A phenylalanine on a strand of the target, a bacterial MoaD/ThiS family protein, stands just ahead of a tail that ends in three glycines. The starting design, a 71-residue minibinder, sets its second and third helices against this ring and its surroundings. All structures and binding outcomes here are computed, and none has been tested by experiment.

Target sequence: MTALNTSNQPTINLNLYATLSTYRPRNPSHYPIQSGMTLGELVEQLLIPSSTAVTVFVNGKTVAMDSQLRGNEEVKIFPLMGGG

Starting binder: SLEARRFLRRFDEYKEQAKKLGSGNDQFNFLNRGIMELVKEIRKTKKLSEREKREVRQTLYQRMLDYIKNL

Co-folded model of the target and the binder:
Amino acid sequence: MTALNTSNQPTINLNLYATLSTYRPRNPSHYPIQSGMTLGELVEQLLIPSSTAVTVFVNGKTVAMDSQLRGNEEVKIFPLMGGG
Amino acid sequence: SLEARRFLRRFDEYKEQAKKLGSGNDQFNFLNRGIMELVKEIRKTKKLSEREKREVRQTLYQRMLDYIKNL
Repeated sequence: MTALNTSNQPTINLNLYATLSTYRPRNPSHYPIQSGMTLGELVEQLLIPSSTAVTVFVNGKTVAMDSQLRGNEEVKIFPLMGGG
Repeated sequence: SLEARRFLRRFDEYKEQAKKLGSGNDQFNFLNRGIMELVKEIRKTKKLSEREKREVRQTLYQRMLDYIKNL
């Protein structure tokens, strides 16, 4: 019982599609975040290069990269459509 | 216009084909290739104004977003 980050740490259900699946972390269905983390910060934490254009859905809606996560969201990340 | 509707129908047909694929990645990849082909054809056509070309492309992208949000 040495994993100590679970009591205060919200999680999300994270899904990375197509070529982005190479950036999939451990435990994507319960991926730990910090409350208030933005989508831009999430993408950076996943090590997705800043030059990689993405489309992000949170709970089925497209959102701005400065939108904040609170925990328990369904997050889907796709490569930019039509370009790659 | 009739030509614009033909492009949109072709994308709707691609969506029906995509539904038969087993994985969301396969569905995304198929539709992404389809939309790239349609956009290329829209750029070349002489049957649409530049305004119509923009509107058809915007509609295609919105329909793609509506489809993939549930994958």

That phenylalanine, target F78, is met by binder F28, I68 and L71. Nearby, the target offers the rings of Y17 and F57 and the hydrophobic tail residues L80 and M81. Every mutation is in the binder, and each mutant is made from and compared with the working design, the best so far.

## Mutant 1: N25Q+M64Y

Binder N25 hydrogen-bonds to the backbone of target A18, and M64 rests against target M81. Enlarging both is predicted to impair binding greatly. The model finds no reliable complex, perhaps because one or both side chains no longer fit.

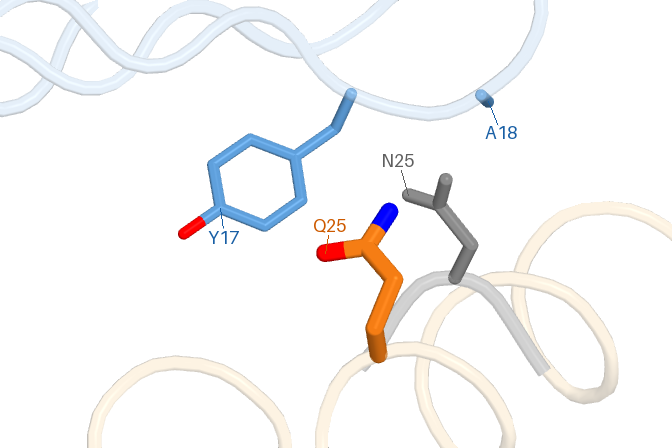
N25Q near target Y17 and A18, with the old side chain gray, the new one orange and target residues blue. Each close-up shows one of several predicted models, with close polar atoms joined by dashes; the discussion ignores those that don't recur across predictions.

## Mutant 2: Y61F+K69N

Binder Y61 grazes target M81, while K69 lies against target F57 and bonds through its backbone to target K76. This mutant is less likely to bind, by the model. Its placement is uncertain; losing either the tyrosine hydroxyl or lysine's long carbon chain could be responsible.

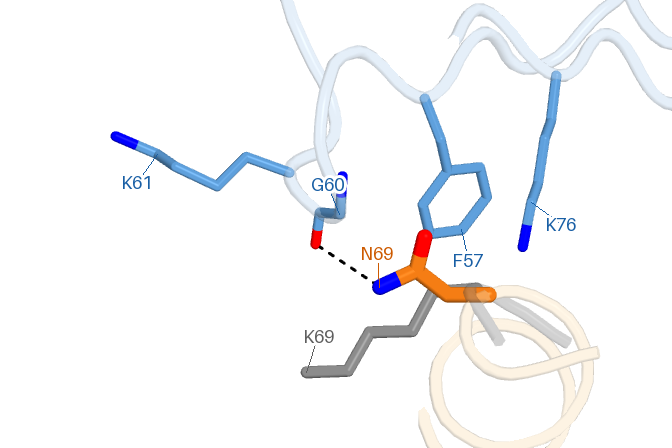
K69N beside target F57, G60, K61 and K76.

## Mutant 3: Y61F+L65W

Binder L65 sits against target F57 and M81, the methionine that Y61 brushes. A large loss of binding is predicted, and no dependable arrangement emerges. Tryptophan may be too bulky here, though Y61F could share the blame.

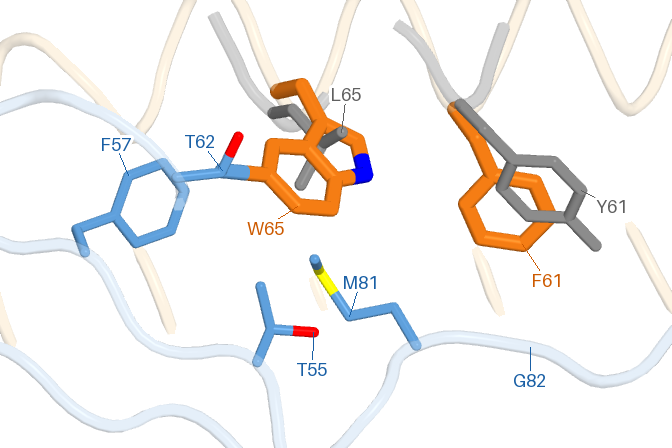
L65W and Y61F among target T55, F57, T62, M81 and G82.

## Mutant 4: N29D+I68M

Binder N29 just reaches target A18, and I68 nestles among target F57, F78 and M81. Predicted binding is essentially unchanged, so the starting design stays. Both replacements keep those contacts, and binder K69 adds target G60. Position 68 seems to tolerate another hydrophobic side chain of similar size.

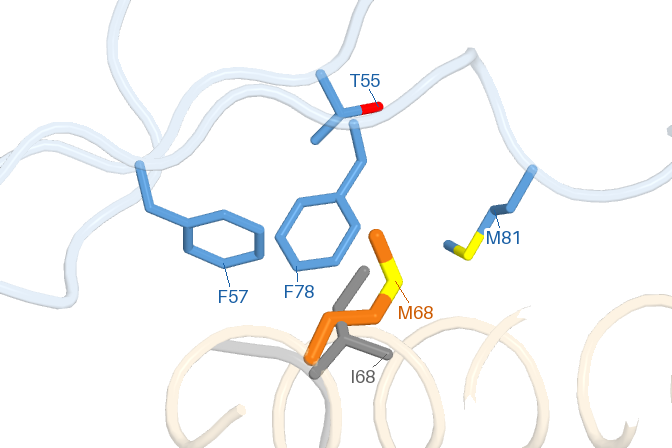
I68M with target T55, F57, F78 and M81.

## Mutant 5: M64L

Binder M64, on the third helix, leans on target M81. Leucine alone makes this design far less likely to bind, by the model, and leaves no convincing complex. In this setting, a branched side chain may fit where flexible methionine sits only with difficulty.

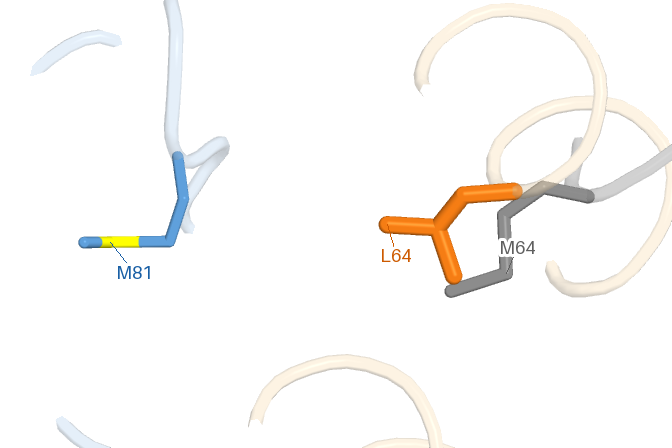
M64L next to target M81.

## Mutant 6: N25S+T59I

Binder N25 bonds to the backbone of target A18; T59 has no lasting target contact. The pair is predicted to improve binding greatly and is carried forward. S25 keeps the hydrogen bond, I59 stays off the interface, and binder L71 now lies against target Y17. Shorter serine may allow a closer approach, or isoleucine may steady the third helix; their effects cannot be separated.

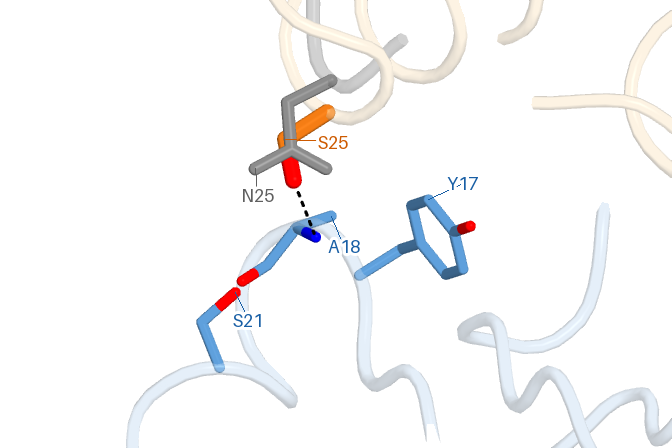
N25S near target Y17, A18 and S21.

## Mutant 7: R43L+L65F

Binder R43 makes no regular contact with the target, whereas L65 meets target F57 and M81. These mutations are predicted to impair binding. F65 keeps both partners and adds target T62, so the contacts do not explain the decline.

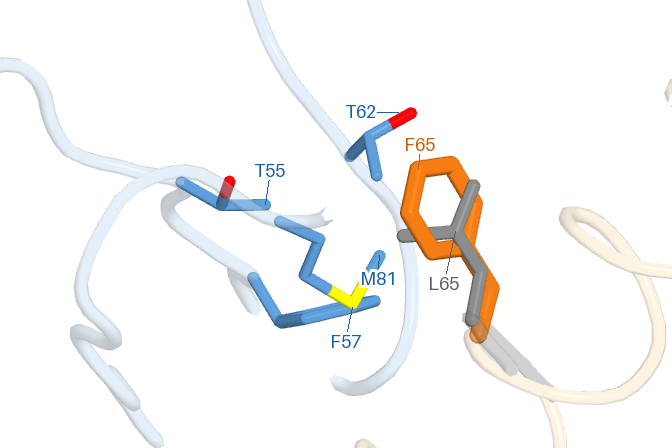
L65F among target T55, F57, T62 and M81.

## Mutant 8: I35R

Binder I35, on the second helix, skims target G82. With arginine the design is more likely to bind, by the model, and it becomes the working design. R35 only brushes target L80 and M81, while binder N32 loses its bond to target G82 and binder I68 leaves target M81. The tail may be settling differently, but the contacts give no clear reason for the gain.

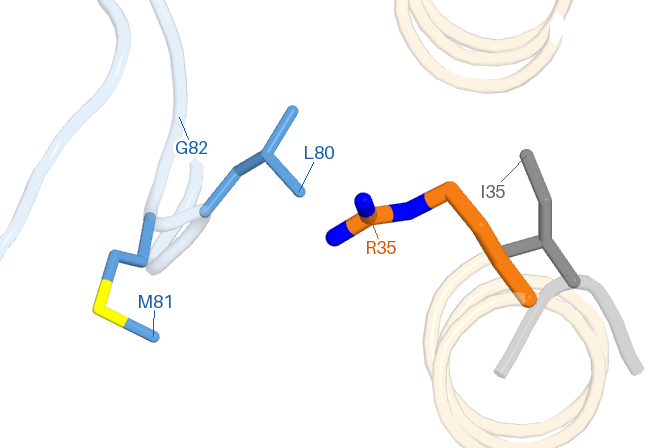
I35R beside target L80, M81 and G82.

## Mutant 9: M64L+N70D

Binder M64 now only grazes target L80, and N70 lightly touches target K76. Predicted binding improves, and both mutations are kept. L64 fits against target L80, while D70 stays marginal, although its charge complements lysine. The same leucine fares badly in mutant 5, so its value may depend on which tail residue it faces.

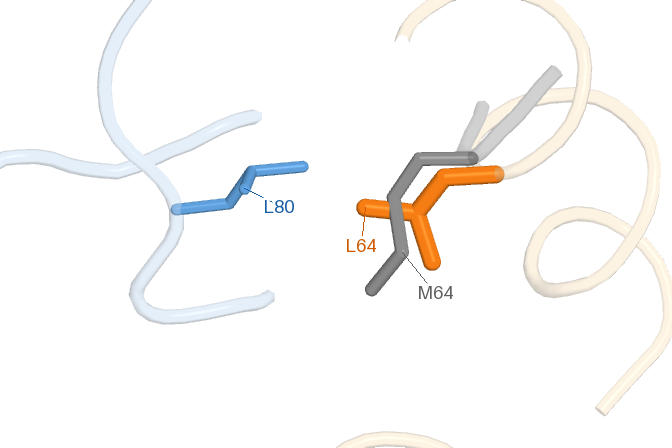
M64L next to target L80.

## Mutant 10: R5E+D70N

Binder R5, on the first helix, lies outside the interface, and D70 just reaches target K76. The model sees little difference in binding, and the working design stands. E5 finds no partner and N70 remains peripheral. Since the aspartate appears dispensable, L64 is the likelier source of the previous gain.

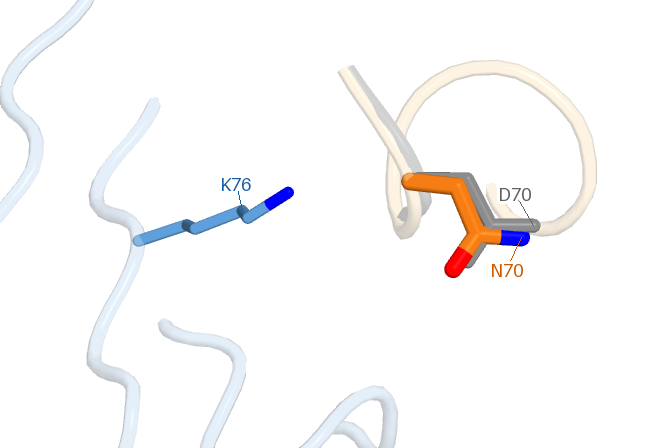
D70N near target K76.

## Mutant 11: S25D+L71F

Binder S25 bonds to the backbone of target A18. The terminal L71 covers target Y17 and F78, with a backbone hydrogen bond to that tyrosine. The mutations are predicted to impair binding severely. D25 keeps its bond and presses against A18; F71 keeps both rings, but its backbone bond moves to target K76. That shift, or the cost of partly burying a charge, could be the cause.

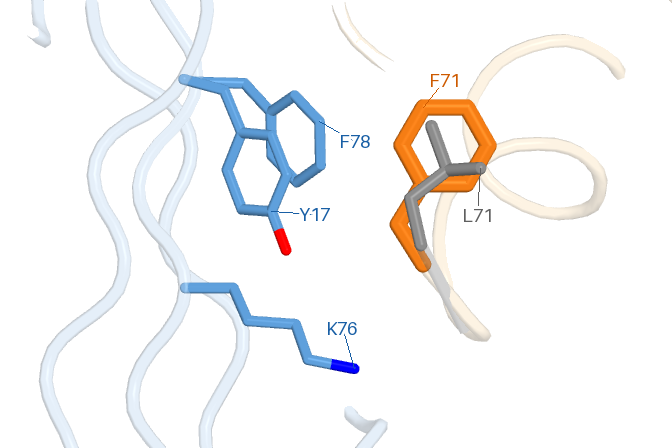
L71F with target Y17, K76 and F78.

## Mutant 12: R35E+K69R

Binder R35 brushes target L80, and K69 contacts target F57 and K76. By the model, this mutant is much less likely to bind. E35 loses touch with the target, while R69 retains lysine's contacts and adds target G60. These small changes explain little, though the charge reversal or arginine's broader tip might matter.

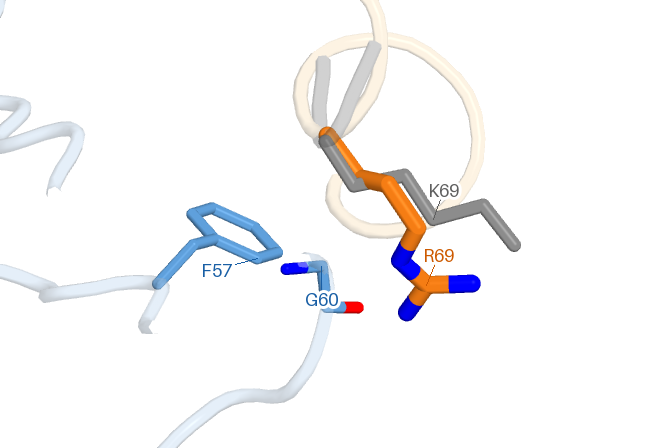
K69R beside target F57 and G60.

## Mutant 13: S25L+Y61T

Binder S25 bonds to target A18. Y61 by now lies along target L80, G82 and G83 and hydrogen-bonds to the G83 backbone. Predicted binding falls sharply, with no trustworthy placement of the binder. Leucine lacks serine's hydroxyl, and threonine is probably too short to cover the tail; either could contribute.

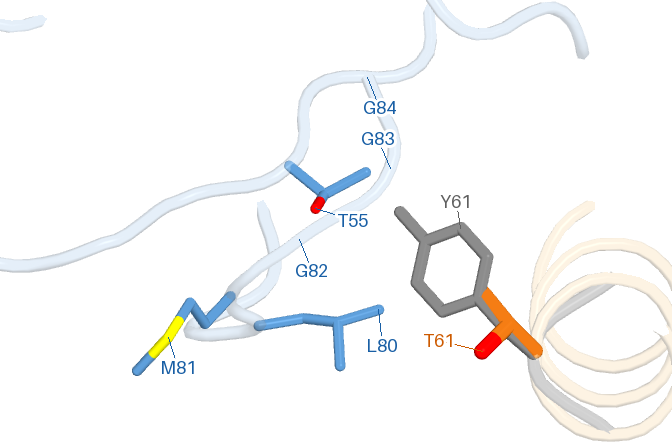
Y61T, laid onto the earlier design's pose, with target T55 and L80 through G84.

## Mutant 14: S25I+Y61Q

Binder S25 and Y61 engage target A18 and the tail, respectively. This pair is predicted to impair binding greatly, and the complex is unresolved. Isoleucine's side chain cannot hydrogen-bond and glutamine has no ring to lay against glycines, so both sites may suffer.

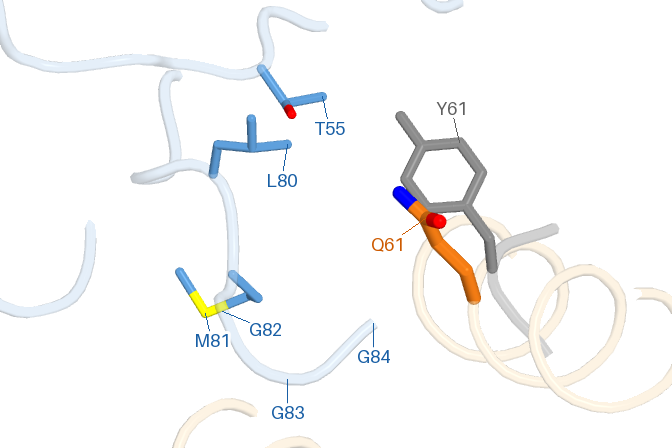
Y61Q with target T55 and L80 through G84.

## Mutant 15: S25R

Binder S25, bonded to the backbone of target A18, now changes alone. Arginine makes binding far less likely, by the model, which cannot place the binder reliably. This isolates position 25 as sensitive, plausibly because a long, charged side chain has little room against the target loop.

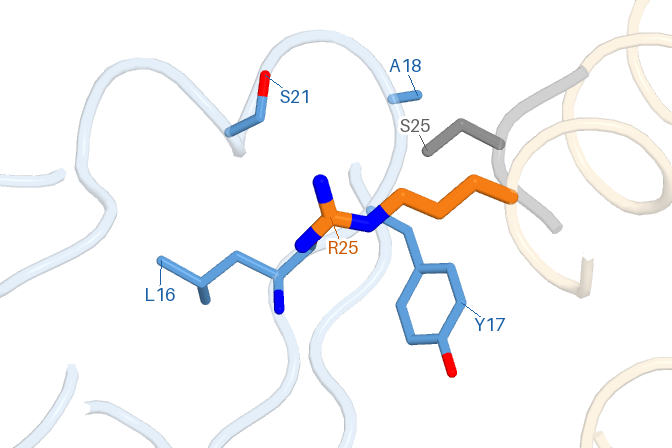
S25R near target L16, Y17, A18 and S21.

## Mutant 16: K69I

Binder K69 lies against target F57, its backbone bonded to target K76. Isoleucine is predicted to impair binding strongly. I69 touches target F57 and G60, but the K76 bond passes to binder L71. Binder L65 loses target T62, and binder R43 gains a bond to the backbone of target G84. Branching close to the backbone may shift the helix unfavorably.

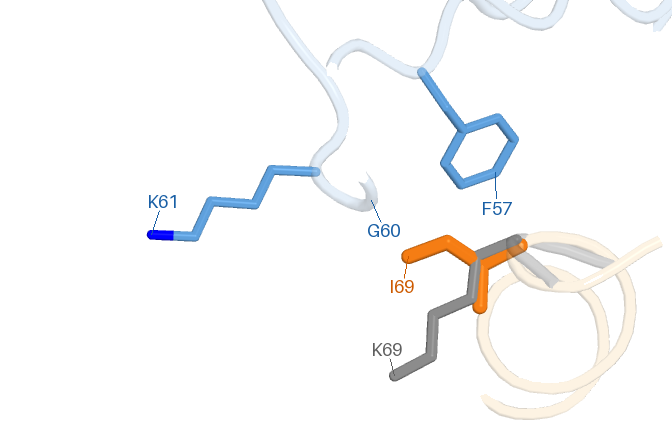
K69I beside target F57, G60 and K61.

## Mutant 17: Y61Q+L64V

Binder Y61 and L64 both rest on target L80, with Y61 also holding the glycines beyond. The model expects weaker binding. Q61 and V64 meet target M81 instead, binder F28 likewise trades L80 for M81, and binder N32 engages it too. Contacts from binder L65 to target T62 and from binder K69 to target K76 disappear. The smaller side chains seem to let the tail rearrange.

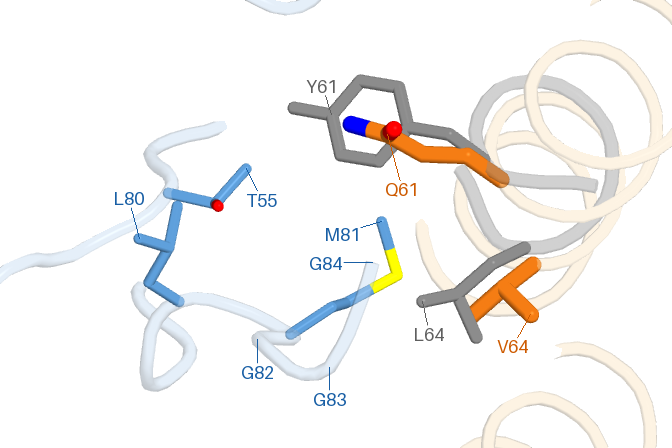
Y61Q and L64V with target T55 and L80 through G84.

## What this target wants

The best design overall is mutant 9, which carries N25S+I35R+T59I+M64L+N70D and is predicted to bind far better than the start, with a confidently modeled interface.

Final binder: SLEARRFLRRFDEYKEQAKKLGSGSDQFNFLNRGRMELVKEIRKTKKLSEREKREVRQILYQRLLDYIKDL

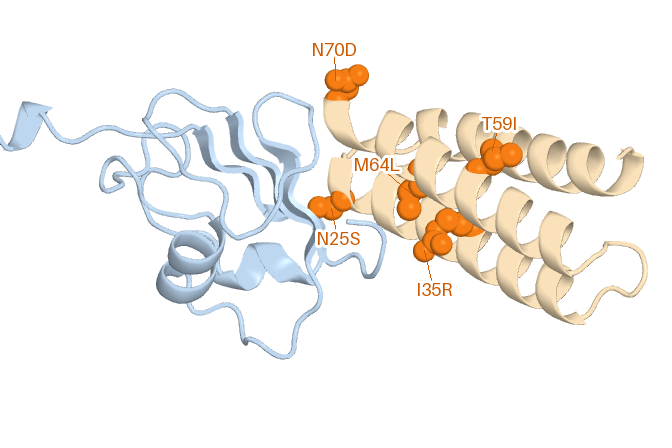
The final complex, with the target pale blue, the binder pale orange and side chains that differ from the start as orange spheres.

The predictions favor a small, neutral hydrogen-bonding side chain at binder position 25, facing the backbone of target A18. They favor hydrophobic cover for the target's rings: binder F28, I68 and L71 on F78, binder L65 and I68 on F57, and binder L71 on Y17. Lysine is preferred at binder position 69, where it also meets F57.

Along the target's tail, the predictions favor binder Y61 against the glycines and, once position 64 faces target L80, probably leucine there. Arginine at binder position 35 helps despite little contact.

They disfavor large or charged residues at position 25 and isoleucine at 69. Aromatic residues at 65 and replacements for Y61 also look unfavorable, although that evidence comes only from paired mutations. Extra contacts alone do not ensure better predicted binding.